Editing a nanobody against an S24 family peptidase

The target is an S24 family peptidase from an unclassified Paenibacillus, possibly a single domain of it: MPCNSPFLKILYQIISSWRRNMGKFSYRATDNSMSGDRIYIGDVLIIEETQSYLPNEICAIANQSDISMLEFRRVEETETGHRLKASNIEIKEEIREHVIIVGRVVMAYRTP

The starting nanobody, numbered sequentially rather than by an antibody scheme: EVQLVESGGGLVQAGGSLRLSCVASGIIFPLIAMAWYRQPPGNERDWVATIFRDSTAYADSVKGRFTVSRDNAKNTLYLQMNSLEPEDTATYYCWDKFLRIWGQGTLVTVSS

Predicted starting complex, target first:
């Protein structure tokens, strides 16, 4: 995907907005995509804002249609995009050309 | 735990103004994706306004009349409502999108 597309310009603006708060925030998980890591719907995730990641880290990825909706995957770079891996065996890995990585999960806990 | 408490509702004449407040307590990290919703009597809860960091968005029915803002030092979300109409009569709710928690609501009644 060329970096000059209107889509990439919008994504860049969104990413820049996220980067201005270089801290941590809480997010309640909305699915079981990382259940292999014992992260389930309703768990509170502590997310460190960053676009830096390692393949073993769980990344928070913003939805392109609603940048405040997050999904969680481990991410590997490929020649054509990014390989997204859930730890839930029912969720197949996918290749996505563009991802908006807003942070990484540093803690998870379950509220009563 | 995080709690949201709205205040500032009441009875107001058409054309008048009110400012609603939503105070967040129990937060460790800043709340960055928040919204106002309203539920007219006998109807569904409708989206009114969103604030995501420094960005705001509004429902068409309130654009130009309502302003959402935030004071991070006071952990308070505001909704300034001007030029109120009887159709604005509703219970107004504060919502945190990341934690998926609602406030208790504050009633606004606009009389003709």
């Amino acid at each position: 995907m060329p970096c000059n597309s209107p889509f990439l310009k919008i994504l860049y603006q969104i990413i820049s907005s996220w980067r201005r708060n270089m801290g941590k925030f809480s997010y309640r998980a909305t699915d079981n995509s990382m259940s292999g890591d014992r992260i389930y719907i309703g768990d509170v995730l502590i997310i460190e804002e960053t676009q830096s990641y390692l393949p073993n880290e769980i990344c928070a990825i913003a939805n392109q249609s609603d940048i405040s909706m997050l999904e969680f995957r481990r991410v590997e770079e490929t020649e054509t995009g990014h390989r997204l891996k859930a730890s839930n065996i029912e969720i197949k890995e996918e290749i996505r050309e563009h991802v908006i990585i807003v942070g990484r999960v540093v803690m998870a806990y379950r509220t009563p | 735990e995080v709690q949201l408490v709205e205040s500032g509702g009441g009875l107001v004449q058409a054309g008048g103004s009110l400012r609603l407040s939503c105070v967040a307590s129990g937060i460790i990290f800043p709340l960055i994706a928040m919204a106002w919703y309203r539920q007219p009597p006998g109807n569904e809860r409708d989206w009114v306004a969103t604030i995501f960091r420094d960005s705001t968005a509004y429902a068409d029915s309130v654009k130009g009349r309502f302003t959402v803002s935030r004071d991070n030092a006071k952990n308070t979300l505001y909704l300034q409502m001007n030029s109120l109409e009887p159709e604005d009569t509703a219970t107004y709710y504060c919502w945190d999108k990341f934690l998926r928690i609602w406030g208790q609501g504050t009633l606004v009644t606009v009389s003709s």

All structures here were computed, so every effect on binding is a prediction rather than a measurement.

Step 1. L99F, in CDR3, was inferior to the starting design by the score. The leucine had rested against target S26, with its backbone hydrogen-bonded to R28. Phenylalanine reached further, to Y27 and V44, but the pose shifted and that bond disappeared, as did the backbone pairing between binder F98 and target R28. The larger ring probably gained its contacts at the cost of the loop's alignment.

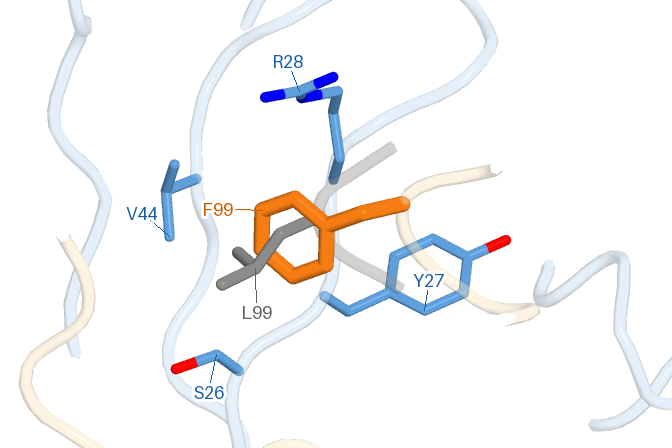
L99F beside target S26, Y27, R28 and V44, with the old side chain gray, the new one orange and target residues blue. Dashes in these pictures mark polar contacts in a single prediction; only those that persist from model to model count as bonds in the text.

Step 2. F98I, one position earlier in CDR3, proved far inferior. The phenylalanine had nestled among target W18, F25, Y27 and S68 while pairing its backbone with R28. With isoleucine, the nanobody could not be placed reliably. A short, branched side chain presumably could not replace a flat ring in this aromatic pocket.

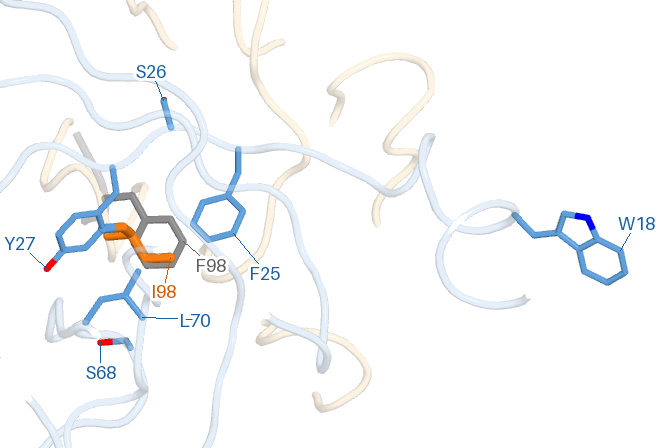
F98I among target W18, F25, S26, Y27, S68 and L70.

Step 3. With R100Y, also in CDR3, the design was inferior by the score. The arginine had lain against target R28, despite their shared charge, and hydrogen-bonded to the backbone of A29. Tyrosine removed the charge conflict but touched only T30. The hydrogen bond and arginine's reach may have been worth more than the repulsion cost.

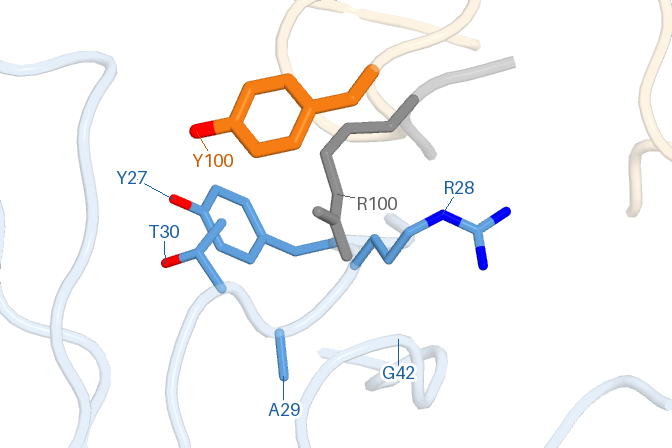
R100Y near target Y27, R28, A29, T30 and G42.

Step 4. D54Y+K97L, in CDR2 and CDR3 respectively, was far superior and became the template, the design that received the next edits. The aspartate had only grazed target R20, whereas tyrosine lay against both R20 and M22. The lysine had formed a salt bridge with target D66 and a hydrogen bond to S68; leucine gave these up for contact with I67 and S68. Binder W47, in the framework, also met target P6. Burying more nonpolar surface plausibly helped, though neither edit could be credited alone.

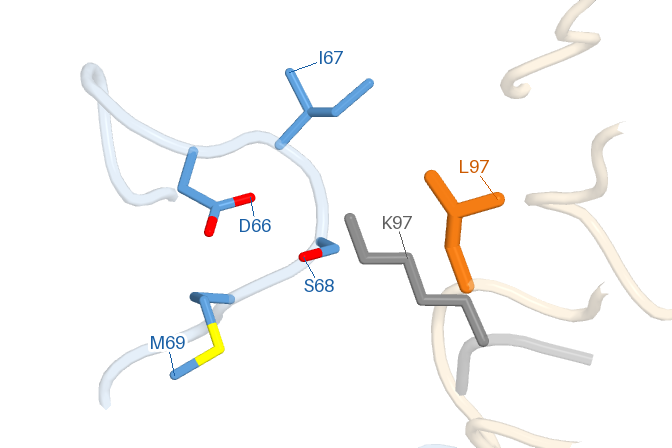
K97L alongside target D66, I67, S68 and M69.

Step 5. The score put T56W+F98A, spanning CDR2 and CDR3, far below the template. The threonine had sat at the fringe of target I10 and Q13, and the phenylalanine among F25, Y27, S68 and L70. No dependable model of the complex emerged. Emptying the aromatic pocket was the likely cause, given step 2, but the bulky tryptophan may have contributed.

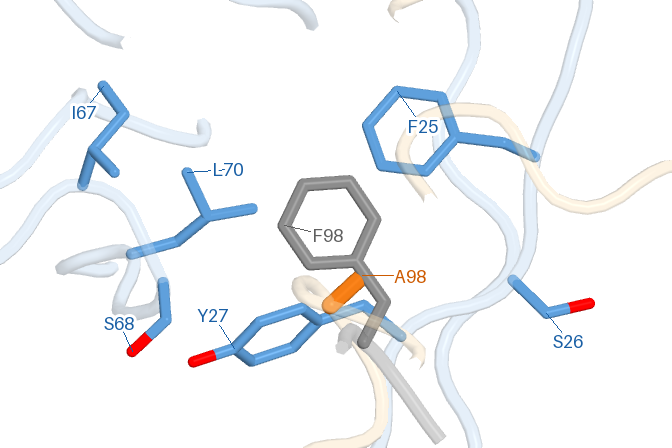
F98A with target F25, S26, Y27, I67, S68 and L70.

Step 6. F98W, in CDR3, came out far inferior. Tryptophan kept the phenylalanine's contacts with target F25, Y27, S68 and L70, preserved the backbone pairing with R28, and added a hydrogen bond to the backbone of I67. These contacts did not explain the result. One possibility is that the pocket accommodated the larger indole only with strain.

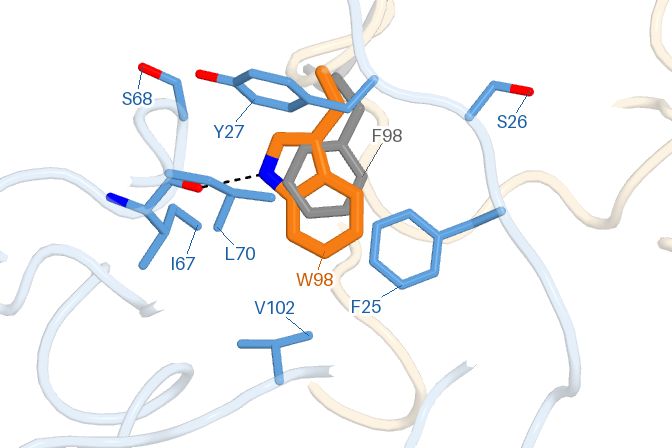
F98W surrounded by target F25, S26, Y27, I67, S68, L70 and V102.

Step 7. S55I, in CDR2, was superior by the score and was carried forward as the template. Serine had touched only I10 on the target's N-terminal helix, while isoleucine spanned I10, Q13 and I14. A branched hydrocarbon suited that largely greasy helix face, which probably outweighed the loss of a hydrogen bond from binder R53 to the backbone of target R20.

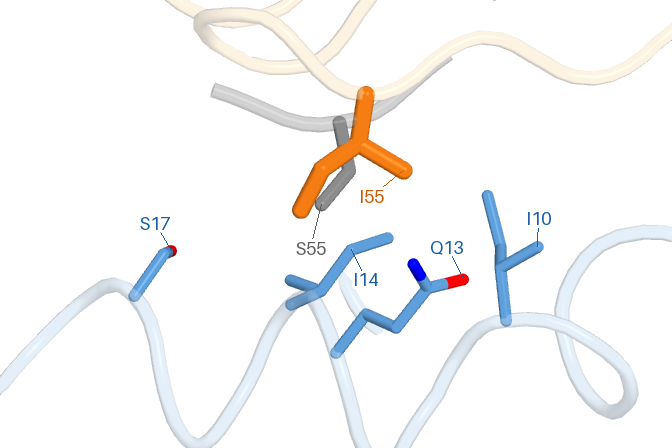
S55I next to target I10, Q13, I14 and S17.

Step 8. I55A, at the same CDR2 position, was inferior to the new template. Alanine still touched target Q13 but could reach neither I10 nor I14. Together with the serine result, this suggested that the position needed enough nonpolar bulk to cover the helix, and that merely removing a hydroxyl was insufficient.

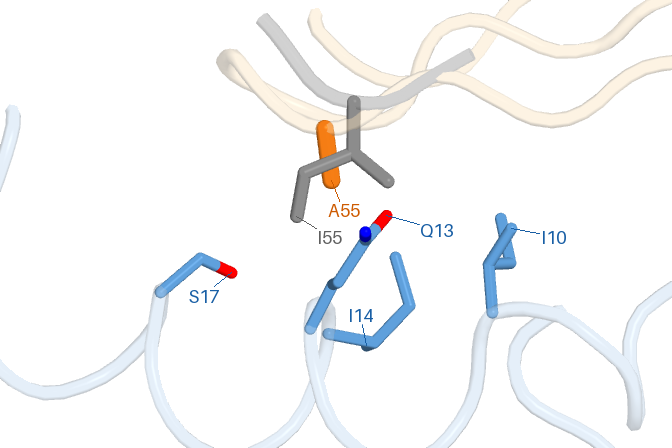
I55A facing target I10, Q13, I14 and S17.

Step 9. F29P, in CDR1, left the design about level with the template, which was retained. Phenylalanine had leaned on K24 and I46 in the target's strands, and proline touched both, plus F25. Elsewhere, binder R53 regained its bond to the backbone of target R20, while binder I55 slipped off target I10. Unlike the ring at 98, this one appeared dispensable.

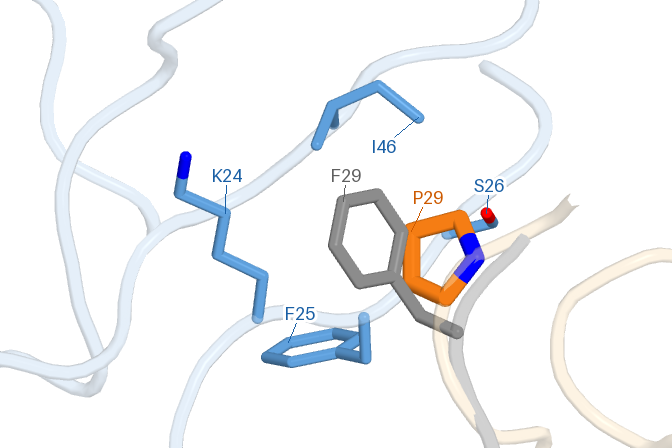
F29P by target K24, F25, S26 and I46.

Step 10. For L97H, in CDR3, the score was inferior. Leucine had fitted against target I67 and S68 in a loop, whereas histidine left them and contacted F7 on the helix. A flat, more polar side chain was probably a poorer partner for I67, and new CDR2 contacts with target S17 did not compensate.

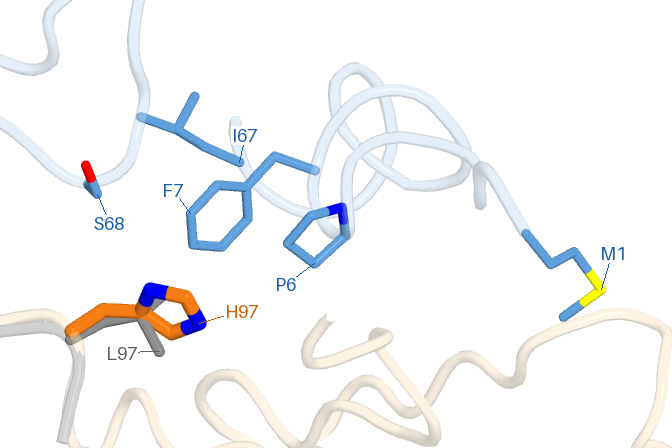
L97H amid target M1, P6, F7, I67 and S68.

Step 11. F98S, in CDR3, was far inferior to the template. Where phenylalanine had engaged target W18, F25, Y27 and S68, serine gave no credible docking arrangement. A small hydroxyl side chain would leave most of that hydrophobic space unfilled, and might also loosen the backbone pairing with target R28.

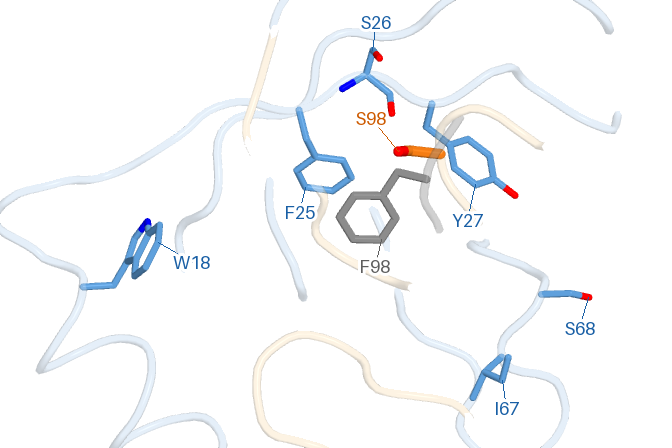
F98S with target W18, F25, S26, Y27, I67 and S68.

Step 12. I32E+L99I, in CDR1 and CDR3, gave a far inferior design by the score. The isoleucine at 32 had touched target W18 and F25; glutamate lost W18 and brought a negative charge close to target E49. At 99, isoleucine kept the leucine's contact with target S26 and its backbone bond to R28, and gained contact with Y27. The glutamate looked the likelier culprit, although the pairing left that unproven.

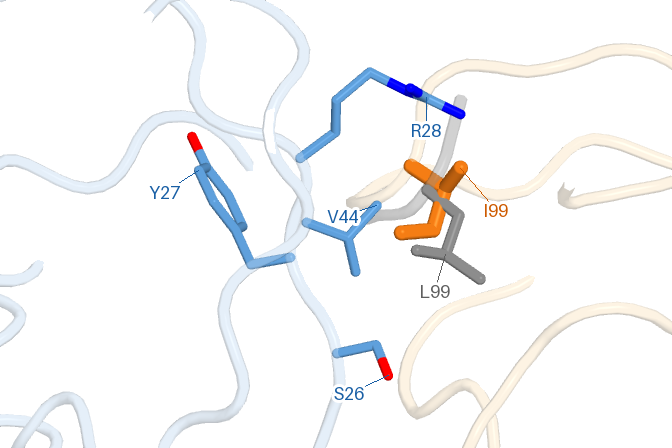
L99I against target S26, Y27, R28 and V44.

Step 13. W95M+L97F, both in CDR3, turned out inferior. Neither tryptophan nor methionine at 95 had a lasting contact with the target. Phenylalanine at 97 kept target S68 but exchanged I67 for P6 and F7, drifting toward the helix much as histidine had. Losing I67 may again have mattered, but an effect of W95M on the nanobody's own structure could not be excluded.

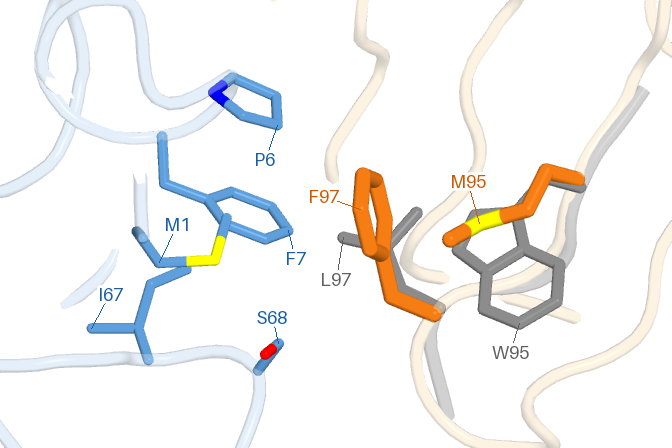
L97F and W95M, shown with target M1, P6, F7, I67 and S68.

Step 14. R100A, in CDR3, was far inferior by the score. In this template, the arginine lay against target T30 and hydrogen-bonded to the backbone of S68. Alanine made no consistent contact, and across the interface binder I32 and R53 both lost target W18. The long arginine seemed to tether this edge and help hold the rest in position.

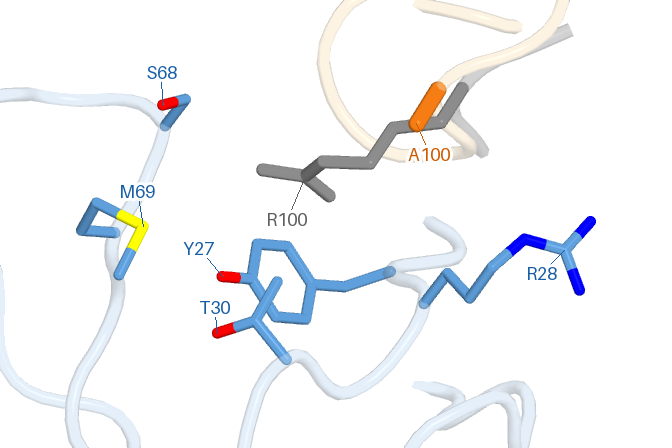
R100A in the vicinity of target Y27, R28, T30, S68 and M69.

Step 15. F29T, in CDR1, was superior and became the template. Threonine kept the phenylalanine's contacts with target K24 and I46, added F25, and hydrogen-bonded to both the backbone and side chain of S26. Neighboring binder I28 also reached target I46. Proline had gained F25 without any benefit, so the hydrogen bonds at the strand's edge were the likely advantage.

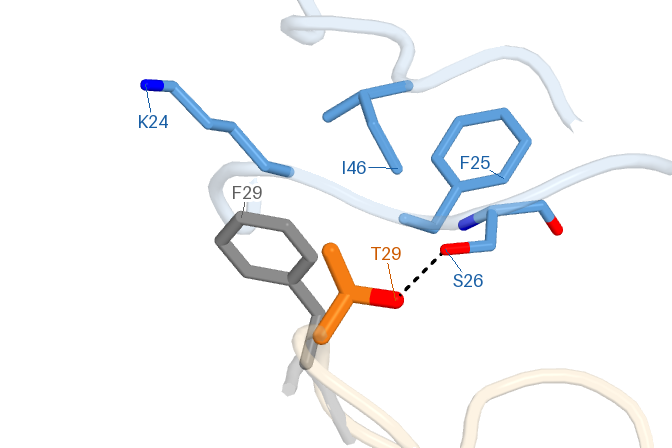
F29T beside target K24, F25, S26 and I46.

Step 16. With R53S, in CDR2, the design was far inferior to the template. The arginine had run along target S17, W18 and M22, hydrogen-bonded to the S17 side chain and the backbones of S17 and R20, and formed a salt bridge with E49. Serine only brushed M22. It was presumably too short to sustain this network at the end of the helix.

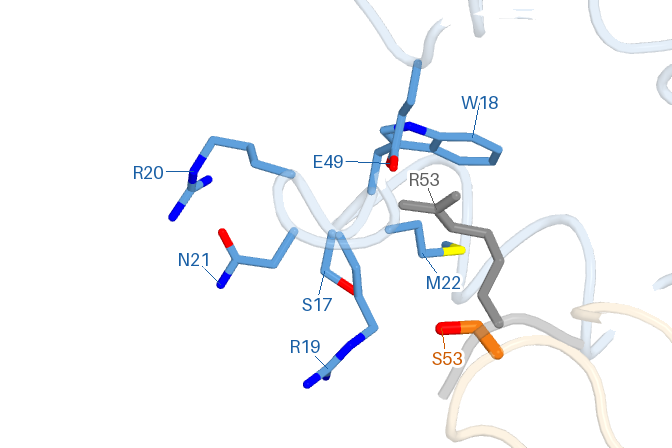
R53S near target S17, W18, R19, R20, N21, M22 and E49.

Step 17. F98I, the CDR3 edit from step 2, was far inferior by the score on this template too. Phenylalanine had still occupied the pocket of target W18, F25, Y27 and S68, and isoleucine again left the binding mode unresolved. The gains made elsewhere apparently had not reduced the dependence on this ring.

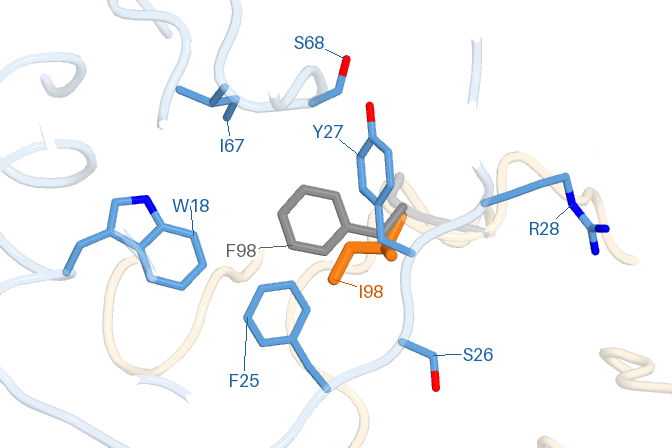
F98I, with the variant laid onto the earlier design's pose, among target W18, F25, S26, Y27, R28, I67 and S68.

Step 18. T50S, in CDR2, was inferior. Serine kept the threonine's contact with target F7 and added a hydrogen bond to the backbone of P6. However, binder W47 lost target F7, and binder I55 traded target I14 for I10. The missing methyl group may have altered the fit along the helix, though the contacts gave no clear explanation.

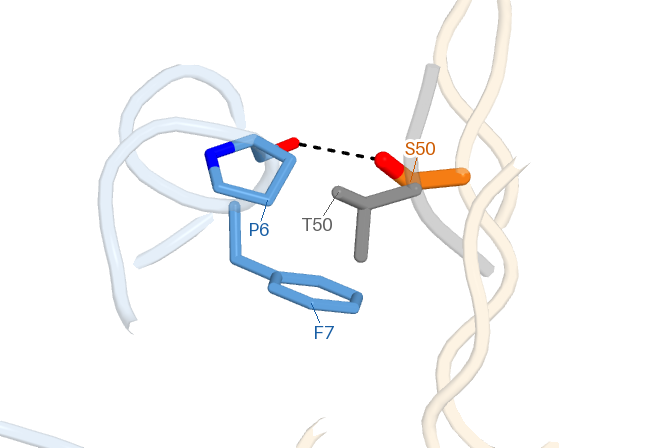
T50S next to target P6 and F7.

Step 19. By the score, R53F in CDR2 was far inferior. Phenylalanine touched target F25 and E49 but could supply neither the arginine's hydrogen bonds around S17 and R20 nor its salt bridge to E49. Binder I32 and F52 also lost target W18. Since both a small polar residue and a large aromatic one fared badly, the site probably required reach, hydrogen-bond donors and positive charge together.

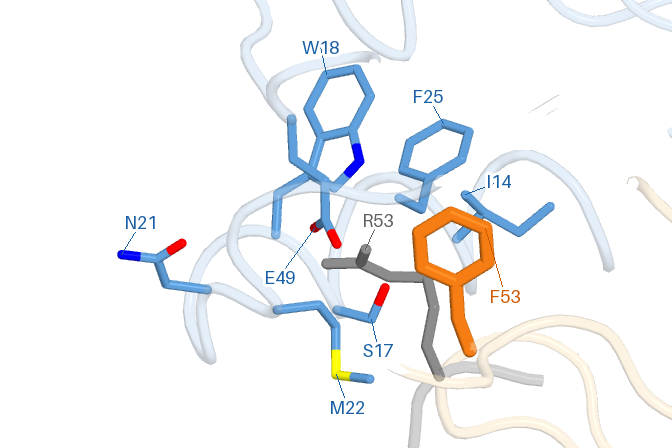
R53F with target I14, S17, W18, N21, M22, F25 and E49.

The best design overall was the template from step 15, carrying F29T+D54Y+S55I+K97L. It was far superior to the start by the score, and its interface was predicted with confidence.

Its sequence was: EVQLVESGGGLVQAGGSLRLSCVASGIITPLIAMAWYRQPPGNERDWVATIFRYITAYADSVKGRFTVSRDNAKNTLYLQMNSLEPEDTATYYCWDLFLRIWGQGTLVTVSS

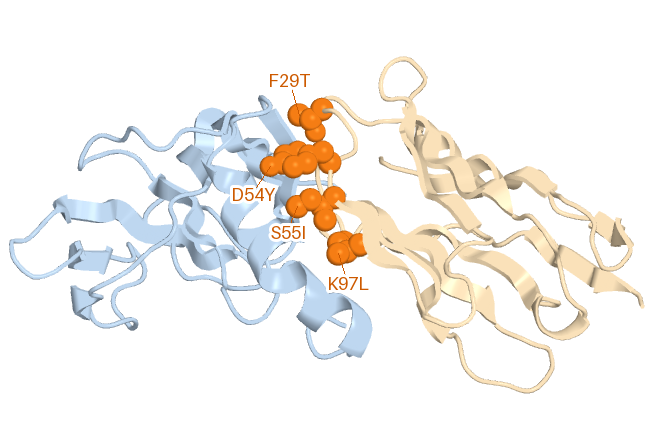
The whole final complex, with the target pale blue, the binder pale orange and side chains that differ from the start as orange spheres.

For this target, the predictions favored a binder built around three anchors. F98 filled the pocket of target W18, F25, Y27 and S68, and no smaller or larger replacement tried was tolerated. R53 linked the end of the target helix to E49 through hydrogen bonds and a salt bridge. R100 held the edge near target T30 and S68. Between the binder's F98 and L99, two backbone links to target R28 appeared to keep CDR3 aligned.

Around these anchors, the models preferred an aliphatic residue at 55 large enough to cover the target helix, and a small hydroxyl-bearing residue at 29 to bond with target S26. Tyrosine at 54, over target R20 and M22, and leucine at 97, against target I67, were favored as a pair. Threonine was preferred to serine at 50, beside target F7.

The predictions argued against replacing either arginine, shrinking position 55, or putting rings at 97 and 99. Less certainly, they also argued against a negative charge at 32, near target W18 and E49. An extra contact or hydrogen bond did not by itself ensure better predicted binding, particularly when it disturbed the fit of neighboring residues.